A binder at this site on a bacterial DUF2442 domain-containing protein faced a mixed chemical problem. The surface consisted largely of strands, with a helical patch alongside, and it set aromatic and aliphatic side chains among charged ones. Covering the nonpolar parts meant also finding partners for any polar groups that lost their water.

The target sequence was: MIISPKKVWFDEDSMWVGLNDARVIGVPLAWFPRLLNATVAERERFELSAFGIHWEHLDEDISVEGLLAGQGDLTRTPIKVA

The starting antibody Fv was: VH: QVQLVQSGAEVKKPGSSVKVSCKASGGKISILPFSWVRQAPGQGLEWMGWIVAVLDVTNYAQKFQGRVIITADESSNTAYMELNSLKSEDTAVYYCAKPDPLDGPYYIYTPRSPLAIWGQGTMVTVSS VL: DIVLTQTPLSLPVSLGDQASISCRSSQSLVDSDGNIYLHWYLQKPGQSPKLLIYKASNRASGVPDRFSGSGSGTDFTLKISRVEAEDLGVYFCSQTLQNPPRTFGAGTKLELK

A model of the two together, with the target as the first chain:
């Protein structure tokens, strides 16, 4: 079975991804600078695919496989945002 | 820290219904798996079902299918378990429980996570 | 449903004894991801259950190191190296490999002789 994103939502410092197998992932927005620096409206303009989440206007792609492995933007260390 | 506080004890007649509440503090109820578990007097633990409200996912143990309704109200940070068509054998303490809240910016909740946080329990007595 | 069989159902001990509780599953609790979905809880009199051990051998936060879990496949053991008064109560094993439903063993009551 392909594990796919079912729902994506945000709070102040995190992105949340619900998967079709009922797992729920929380990741810091700081892992994804293009999302962190985007407006609320821009973050919410995404498309879901079988393998991930795409923001065309931000040129950002996040794979479910990467989220489950703890892989965000691999060129950055995780940063807690107050 | 997430804490779960349940509604008070209830005495019910056979054939009626009960709705037990479980209010979470210190977190958002809708993003966590939330289970209901019961324990008849002097007996073991019996899992009833669970909800991930944000995903609109519920699952019930087959024994309770058709009689149990598990819901959540995000605005009040409260989960509910309603058990219908009560019988004397439904006399039990009813617990709500959830997985451990993770301490950090990255975490995964899974349906297979153990139940780390428990409410205090609600005694429901069904007698004629 | 996966059946968990605990032995013994009652375990009388003196304080300071080593205690050993067995849980046997009707089927393997090891998943294709290599994880073992067997957990242990302690319920003290008048209290809610508390998680002690998750995934067969990992102690939950705040659980003393005198508690240890072991086993794989279908046979699991919880050991207490030196029983203290606060360890008395009922111990349950639980599986989460099959969900729904999660299931529990019938419990082992650890009590003073």
């Amino acid at each position: 079975m392909i594990i796919s994103p079912k729902k994506v939502w945000f709070d102040e410092d995190s992105m949340w991804v619900g998967l079709n197998d009922a797992r729920v992932i929380g990741v810091p927005l700081a892992w994804f600078p293009r999302l962190l620096n985007a407006t609320v409206a821009e973050r919410e303009r995404f498309e879901l695919s079988a393998f991930g989440i795409h923001w065309e206007h931000l040129d950002e792609d996040i794979s479910v496989e990467g989220l489950l492995a703890g892989q965000g933007d691999l060129t950055r260390t995780p940063i807690k945002v107050a | 820290q997430v804490q779960l506080v349940q509604s008070g004890a209830e005495v019910k007649k056979p054939g009626s219904s009960v709705k037990v509440s479980c209010k979470a503090s210190g977190g958002k109820i809708s993003i966590l798996p939330f289970s209901w578990v019961r324990q008849a007097p002097g007996q073991g633990l019996e899992w009833m079902g669970w909800i991930v409200a944000v995903l609109d996912v519920t699952n019930y143990a087959q024994k309770f299918q058709g009689r149990v309704i598990i819901t959540a109200d995000e605005s009040s940070n409260t989960a509910y378990m309603e058990l219908n068509s009560l019988k004397s054998e439904d006399t039990a303490v009813y617990y709500c429980a959830k997985p451990d809240p993770l301490d950090g910016p990255y975490y995964i909740y899974t349906p297979r996570s153990p139940l780390a946080i428990w409410g205090q329990g609600t005694m429901v007595t069904v007698s004629s | 449903d996966i059946v968990l069989t605990q032995t013994p159902l009652s375990l009388p001990v003196s304080l300071g004894d080593q205690a050993s509780i067995s849980c046997r599953s009707s089927q393997s609790l090891v998943d294709s991801d290599g994880n073992i979905y067997l957990h242990w809880y302690l319920q003290k009199p008048g209290q809610s259950p508390k998680l002690l051990i998750y995934k067969a051998s990992n102690r939950a936060s705040g659980v003393p190191d005198r508690f240890s879990g072991s086993g794989s496949g279908t046979d699991f053991t919880l050991k207490i190296s030196r029983v203290e008064a606060e360890d008395l109560g009922v111990y349950f094993c639980s599986q989460t490999l099959q969900n729904p439903p999660r299931t529990f063993g019938a419990g082992t009551k650890l009590e003073l002789k």

All structures and binding effects described here were computed, and only experiments could confirm them. Binder residues carry H: or L: for the heavy or light chain, target residues carry no prefix, and numbering runs sequentially along each chain rather than by an antibody scheme.

## Candidate 1

Threonine went in place of H:Val54, which touched Lys7 and Trp9, and serine in place of H:Tyr106, which lay against Val27, Trp31 and Gly70 and hydrogen-bonded to the backbone of Leu67, Leu68 and Gly70. The candidate ranked far lower than the parent sequence, meaning the best design so far. No reliable binding geometry emerged. Both edits removed nonpolar surface, so either could have been responsible.

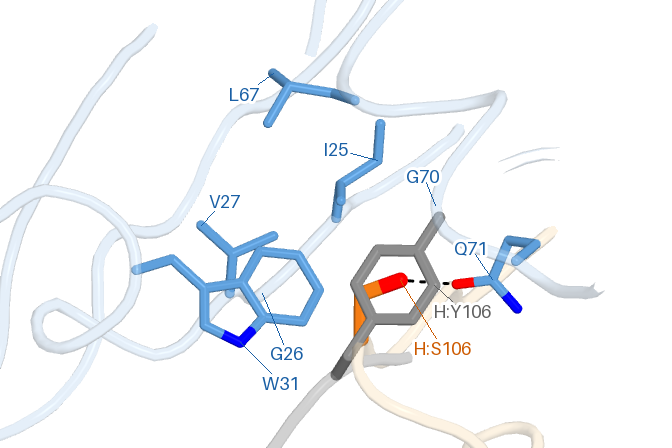
Serine (orange) in place of H:Tyr106 (gray), with target residues in blue, including Val27, Trp31 and Leu67. In every panel, a dashed line is a polar contact in that particular model; the text follows the consensus of the predictions, so the two can differ.

## Candidate 2

This candidate carried tyrosine in place of H:Leu55, which covered Gly18, Ala22 and Val24; threonine in place of H:Tyr106, beside Trp31; and leucine in place of H:Tyr109, whose backbone paired with Val24. It scored far below the parent sequence and could not be placed with confidence. Threonine was probably too short to do the tyrosine's work, although that edit was not isolated.

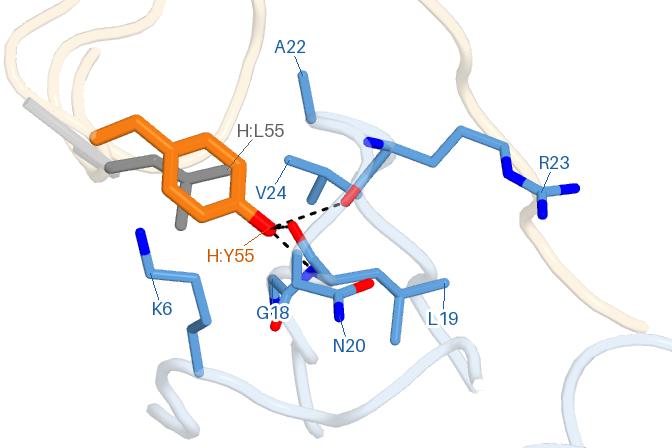
Tyrosine in place of H:Leu55, near Gly18, Ala22 and Val24.

## Candidate 3

Alanine in place of H:Tyr106, the ring against Val27 and Trp31, came with asparagine in place of H:Pro111, which rested on Ala22. The predicted effect was negative. Alanine only grazed the target, asparagine found no lasting partner, and H:Pro105 and H:Ile108 lost Pro28 and Leu68, respectively. That suggested a general loosening of CDR-H3.

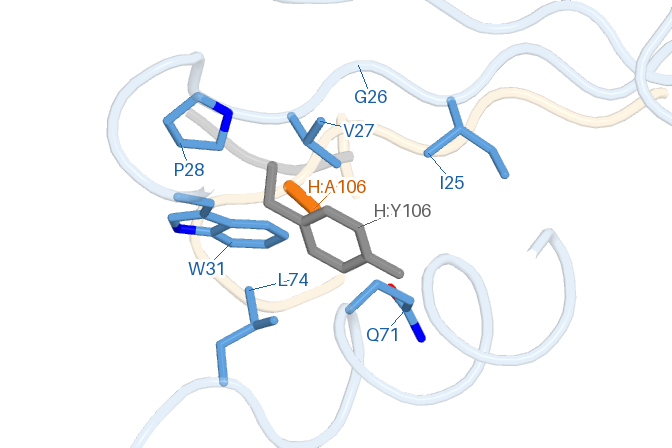
Alanine in place of H:Tyr106, near Gly26, Val27 and Trp31.

## Candidate 4

Tyrosines went in place of H:Trp50 and H:Pro111, which both touched Ala22, and asparagine in place of H:Tyr109, the backbone partner of Val24. This was a poorer predicted binder. The pose moved, H:Tyr50 made no stable contact, and H:Tyr111 met Arg23. H:Asn109 no longer paired with Val24 and H:Tyr106 lost its bond to Leu68, losses that probably outweighed the new contact.

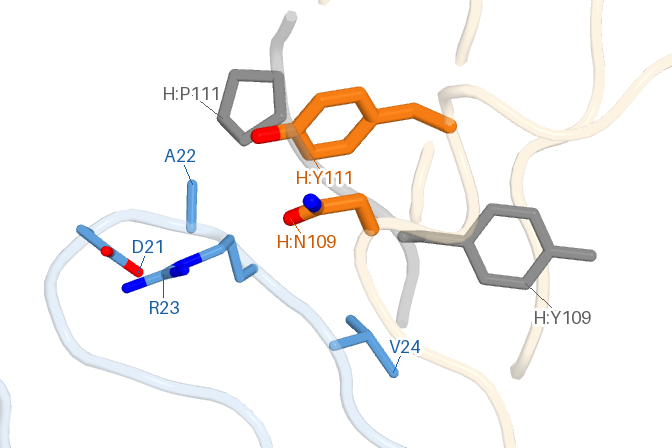
Asparagine in place of H:Tyr109 and tyrosine in place of H:Pro111, near Ala22, Arg23 and Val24.

## Candidate 5

Arginines went in place of H:Pro105, on Pro28, and H:Tyr109, paired with Val24, with leucine in place of H:Ile108, which touched Arg23, Ile25 and Leu68. The candidate ranked lower. H:Arg109 kept the pairing and lay against Trp16 and Val24, but H:Arg105 was unengaged and H:Leu108 retained only Arg23. The unedited H:Tyr106 lost its hydrogen bonds to the target backbone, suggesting that its neighbours helped aim it.

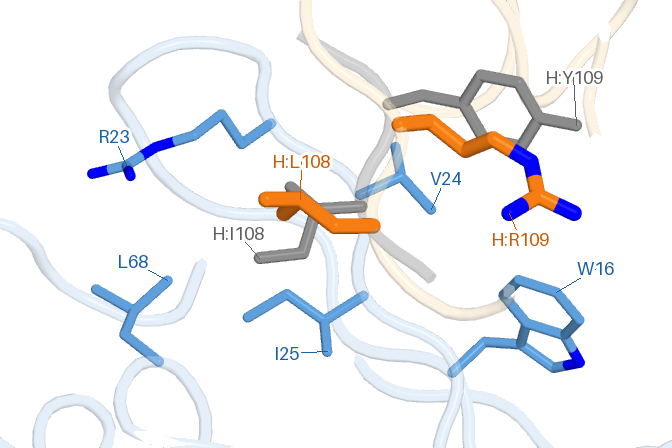
Leucine in place of H:Ile108 and arginine in place of H:Tyr109, near Trp16, Arg23 and Ile25.

## Candidate 6

The edits were histidine in place of H:Leu55, over Gly18; asparagine in place of H:Tyr106, against Trp31; and lysine in place of H:Tyr109, opposite Val24. Together they were predicted to be very harmful. The complex was left without a dependable arrangement, plausibly because polar side chains now faced largely nonpolar patches.

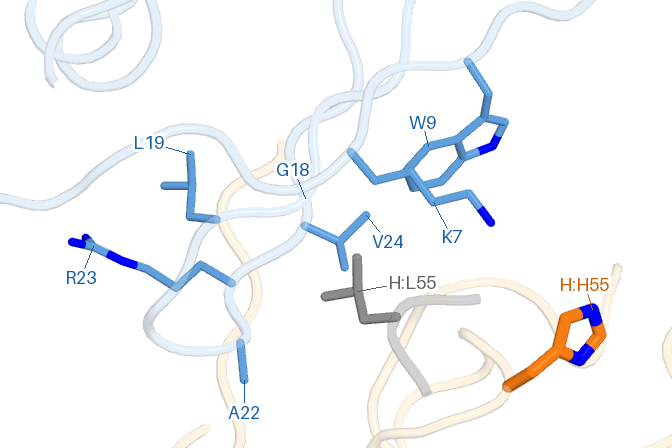
Histidine in place of H:Leu55, overlaid on the parent pose near Gly18, Ala22 and Val24.

## Candidate 7

Alanine went in place of H:Val52, which skimmed Ala22 and Val24, and leucine in place of H:Tyr109, paired with Val24. Isoleucine went in place of H:Leu55, which covered Gly18 and made a backbone hydrogen bond to Lys6. The set was predicted to be harmless but no improvement, and was not kept. H:Ala52 brushed Ala22, H:Ile55 lost the bond while settling against Lys6, Asn20 and Ala22, and H:Ile31 left Trp16. H:Leu109 still paired with Val24, so that pairing apparently needed no aromatic ring.

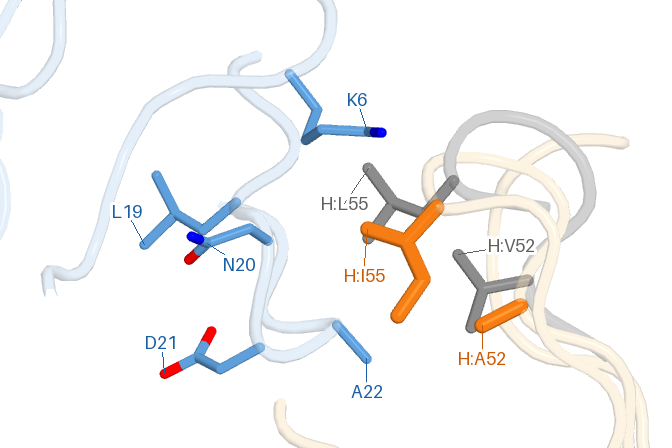
Isoleucine in place of H:Leu55 and alanine in place of H:Val52, near Lys6, Asn20 and Ala22, with the parent overlaid on the new pose.

## Candidate 8

Isoleucine in place of H:Val54, against Lys7 and Trp9, accompanied tryptophan in place of H:Pro105, against Pro28. The candidate scored below the parent sequence, and its position on the target was uncertain. Added bulk or the loss of proline's restraint on the loop may have contributed.

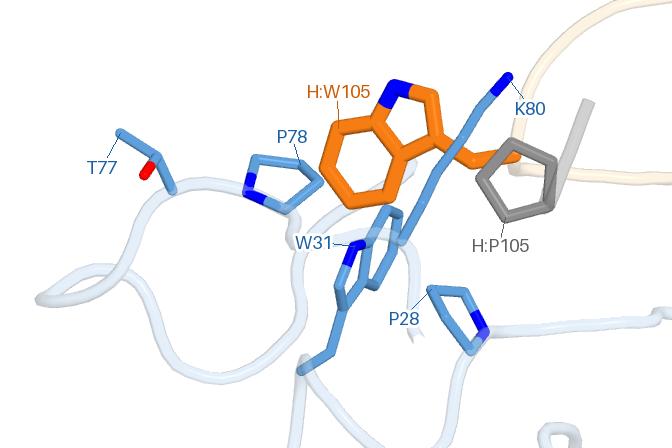
Tryptophan in place of H:Pro105, overlaid on the parent pose near Pro28 and Trp31.

## Candidate 9

Phenylalanine went in place of H:Leu55, over Gly18, and tryptophan in place of H:Tyr107, which touched Trp16 and paired with the Gly26 backbone. This was a much poorer predicted binder, with no well-defined pose. The larger rings may have been hard to fit so close to the target's strands.

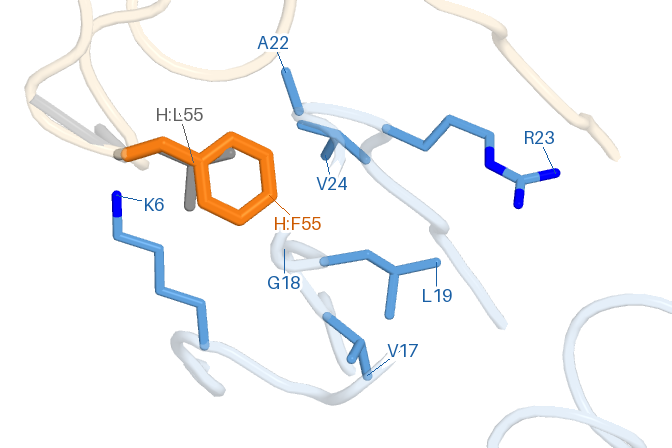
Phenylalanine in place of H:Leu55, overlaid on the parent pose near Gly18, Ala22 and Val24.

## Candidate 10

This candidate combined leucine in place of H:Ile31, on Trp9 and Trp16; asparagine in place of H:Tyr106, on Val27 and Trp31; and arginine in place of H:Pro111, on Ala22. It ranked far lower and gave no trustworthy complex. Losing the tyrosine was again a likely contributor.

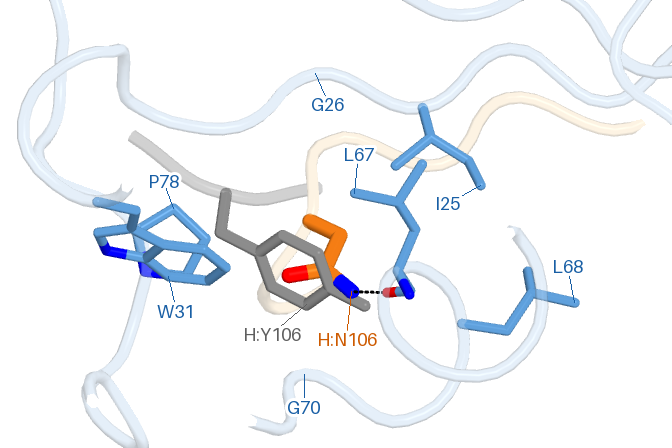
Asparagine in place of H:Tyr106, near Trp31, Leu67, Leu68 and Gly70.

## Candidate 11

Isoleucine went in place of H:Tyr109, paired with Val24, and serine in place of H:Thr110, against Arg23. The candidate scored far above the parent sequence and replaced it. Both positions kept their contacts while H:Ile31 lost Trp9, so the contacts did not explain the gain. Beta-branched isoleucine may have favored the extended backbone needed for pairing, but its share could not be separated from serine's.

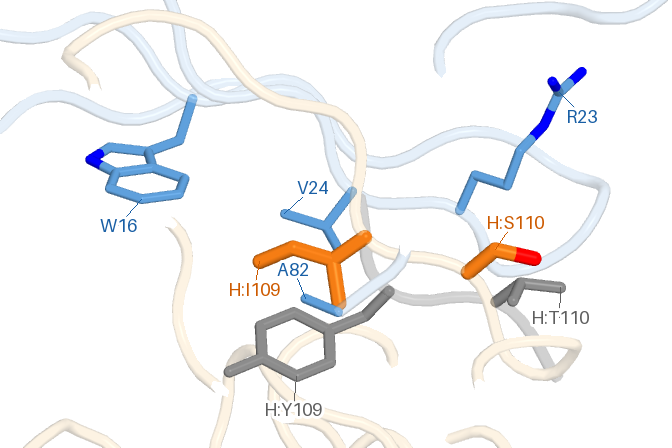
Isoleucine in place of H:Tyr109 and serine in place of H:Thr110, near Trp16, Arg23 and Val24.

## Candidate 12

Leucine in place of H:Tyr106, still bonded to the backbone around Leu68, came with tryptophan in place of H:Tyr107, against Trp16. The predicted effect was strongly negative. H:Trp107 kept Trp16 and the Gly26 pairing. H:Leu106 reached Val27, Trp31 and Gln71 but offered no side-chain hydrogen bonds, and H:Ile108 lost Leu68. Nonpolar contact alone seemed insufficient at H:106.

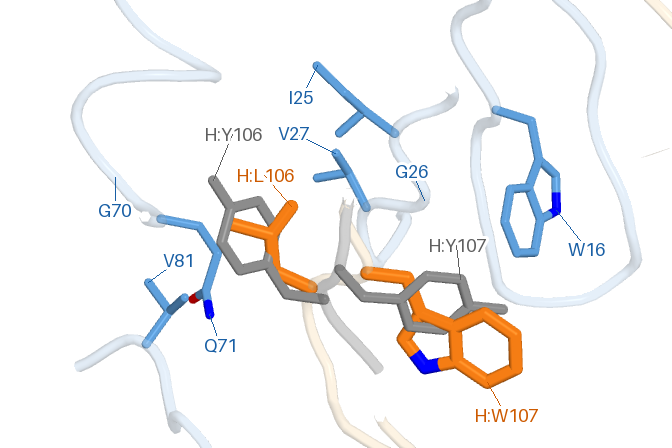
Leucine in place of H:Tyr106 and tryptophan in place of H:Tyr107, near Trp16, Gly26 and Val27.

## Candidate 13

Isoleucine went in place of H:Tyr107, the partner of Trp16 and Gly26. With it came leucine in place of H:Pro33 and serine in place of L:Thr96, positions with no persistent target contact. The combination was predicted to be helpful and became the parent sequence.

H:Ile107 kept only the Gly26 pairing, and the other edited residues stayed unengaged. In a shifted pose, H:Lys28 gained a salt bridge to Asp11 and H:Tyr106 pressed against Leu67, while H:Leu55 lost Val24, H:Ile108 lost Leu68 and H:Pro111 lost Arg23. The benefit may have come from this reseating.

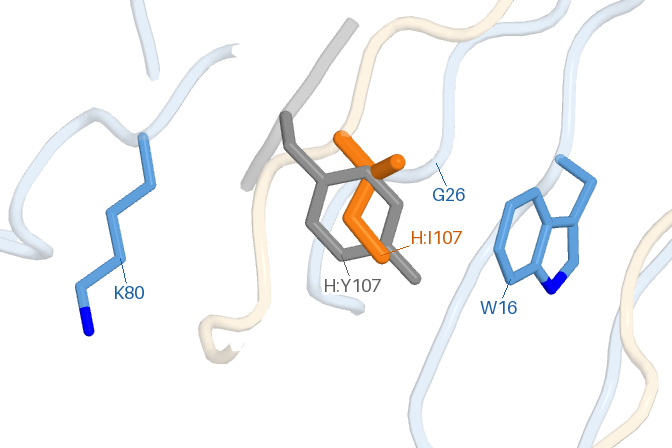
Isoleucine in place of H:Tyr107, near Trp16, Gly26 and Lys80.

## Candidate 14

Isoleucine went in place of H:Val52, which grazed Ala22 and Val24, and phenylalanine in place of H:Tyr106, bonded to Leu67, Leu68 and Gly70. The candidate ranked lower. H:Ile52 rested on Ala22, H:Leu55 gained Lys6, and H:Ile108 traded Ile25 for Arg23. Phenylalanine preserved most of the ring's packing without the hydrogen bonds, pointing to the missing hydroxyl as the likely cost, though the other edit could have contributed.

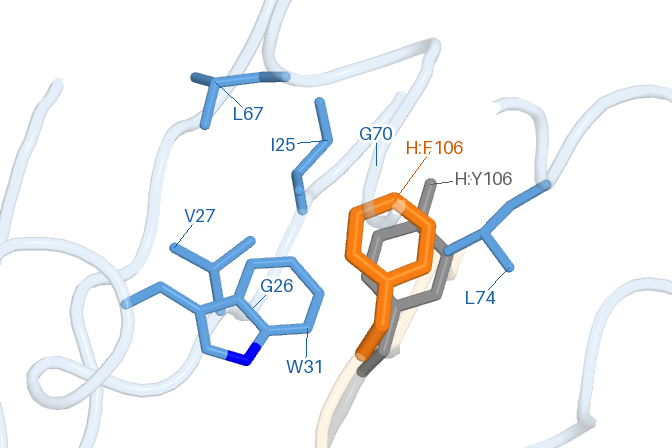
Phenylalanine in place of H:Tyr106, near Val27, Trp31, Leu67 and Gly70.

## Candidate 15

Glutamate in place of H:Asp56 and aspartate in place of H:Ser113 changed residues that had no consistent hold on the target. The candidate ranked higher, and both edits were carried forward. Neither new side chain engaged the target, and H:Leu55 lost its backbone bond to Lys6. The contacts offered no explanation; loop shape or longer-range electrostatics remained possibilities.

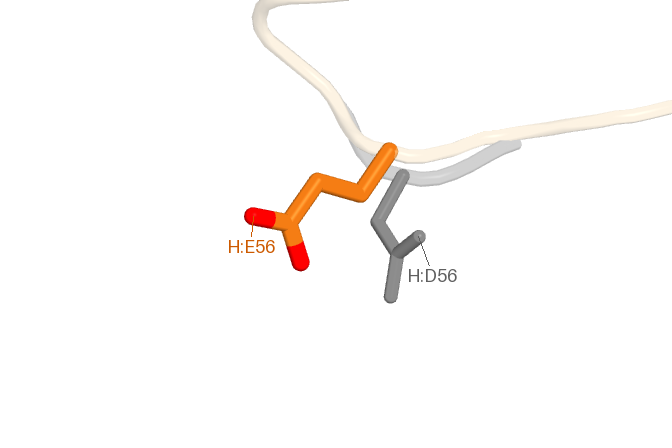
Glutamate in place of H:Asp56, with no target residue near enough to draw.

## Candidate 16

Methionine went in place of H:Val54, which touched Trp9 and made a backbone bond to Lys7, and proline in place of H:Ile109, paired with Val24. The pair scored far below the parent sequence, and no convincing pose formed. Proline lacks an amide hydrogen and probably disrupted the strand pairing, though methionine's length may also have mattered.

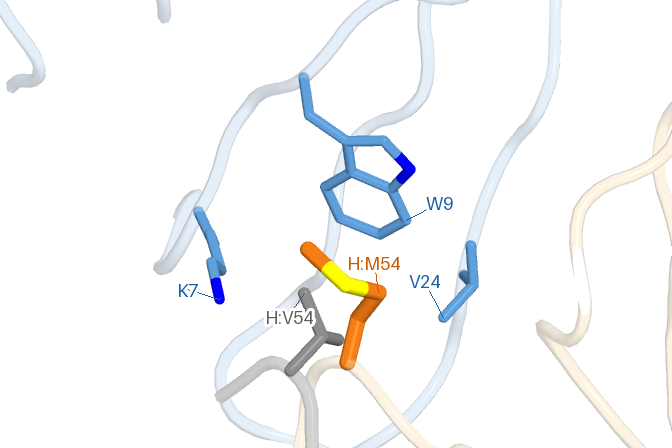
Methionine in place of H:Val54, near Lys7, Trp9 and Val24.

## Candidate 17

Asparagine went in place of H:Lys28, now salt-bridged to Asp11 and Asp13, and phenylalanine in place of H:Leu55, on Lys7, Gly18, Ala22 and Val24. This was a poorer predicted binder. H:Asn28 held neither aspartate, and H:Phe55 kept its neighbours except Ala22. Lost charge pairing and a less snug fit were both plausible causes.

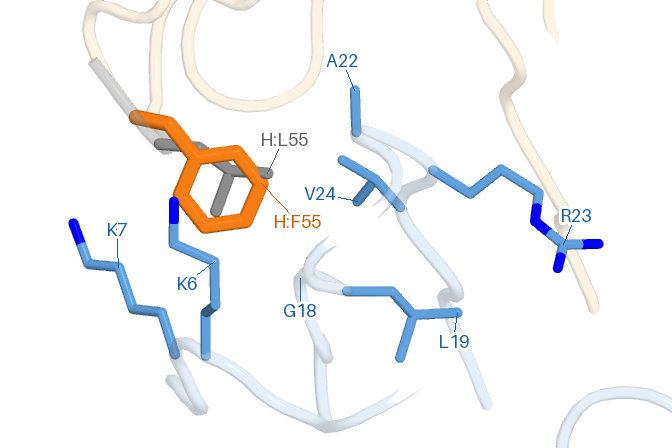
Phenylalanine in place of H:Leu55, near Lys7, Gly18 and Val24.

## Candidate 18

Valine in place of H:Leu55, on that same patch, came with proline in place of H:Ser110, against Arg23. The edits were predicted to be very harmful. H:Val55 regained the Lys6 backbone bond but lay against only Lys6 and Gly18, while proline scarcely reached Arg23. H:Val54 lost its bond to Lys7 and H:Tyr106 its packing against Leu67. Valine was perhaps too short, and proline may have distorted the loop.

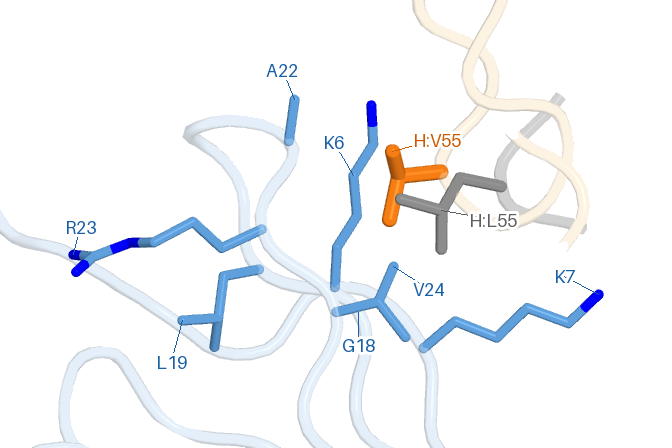
Valine in place of H:Leu55, near Lys6, Gly18, Ala22 and Val24.

## What the predictions favored

Candidate 15 was the best design and ranked far higher than the start. It carried H:Ile109 and H:Ser110 from candidate 11; H:Leu33, H:Ile107 and L:Ser96 from candidate 13; and its own H:Glu56 and H:Asp113.

Its sequence was: VH: QVQLVQSGAEVKKPGSSVKVSCKASGGKISILLFSWVRQAPGQGLEWMGWIVAVLEVTNYAQKFQGRVIITADESSNTAYMELNSLKSEDTAVYYCAKPDPLDGPYIIISPRDPLAIWGQGTMVTVSS VL: DIVLTQTPLSLPVSLGDQASISCRSSQSLVDSDGNIYLHWYLQKPGQSPKLLIYKASNRASGVPDRFSGSGSGTDFTLKISRVEAEDLGVYFCSQSLQNPPRTFGAGTKLELK

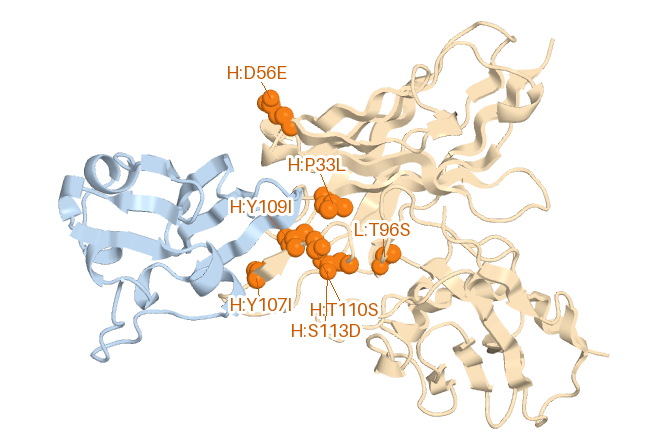
The final complex, with the target pale blue, the binder pale orange and side chains that differ from the start as orange spheres.

The predictions favored a CDR-H3 running along the target's strand, with the backbones of H:107 and H:109 paired to Gly26 and Val24. The best design had isoleucine at both, although neither edit was tested alone. Tyrosine was preferred at H:106, its ring against Val27 and Trp31 and its hydroxyl toward the backbone of Leu67, Leu68 and Gly70; every candidate that replaced it ranked lower. Around this core, H:Pro105 met Pro28, H:Ile108 covered Ile25 and Leu68, H:Ser110 touched Arg23, and H:Pro111 joined H:Trp50 on Ala22.

Elsewhere, the predictions favored modest aliphatic side chains, with H:Val54 against Lys7 and Trp9 and H:Leu55 over Gly18, plus a positive charge at H:28 facing Asp11 and Asp13. Judging from combined edits, they argued against rings at H:55, tryptophan at H:107, removing the prolines at H:105 and H:111, and introducing proline at H:109 or H:110.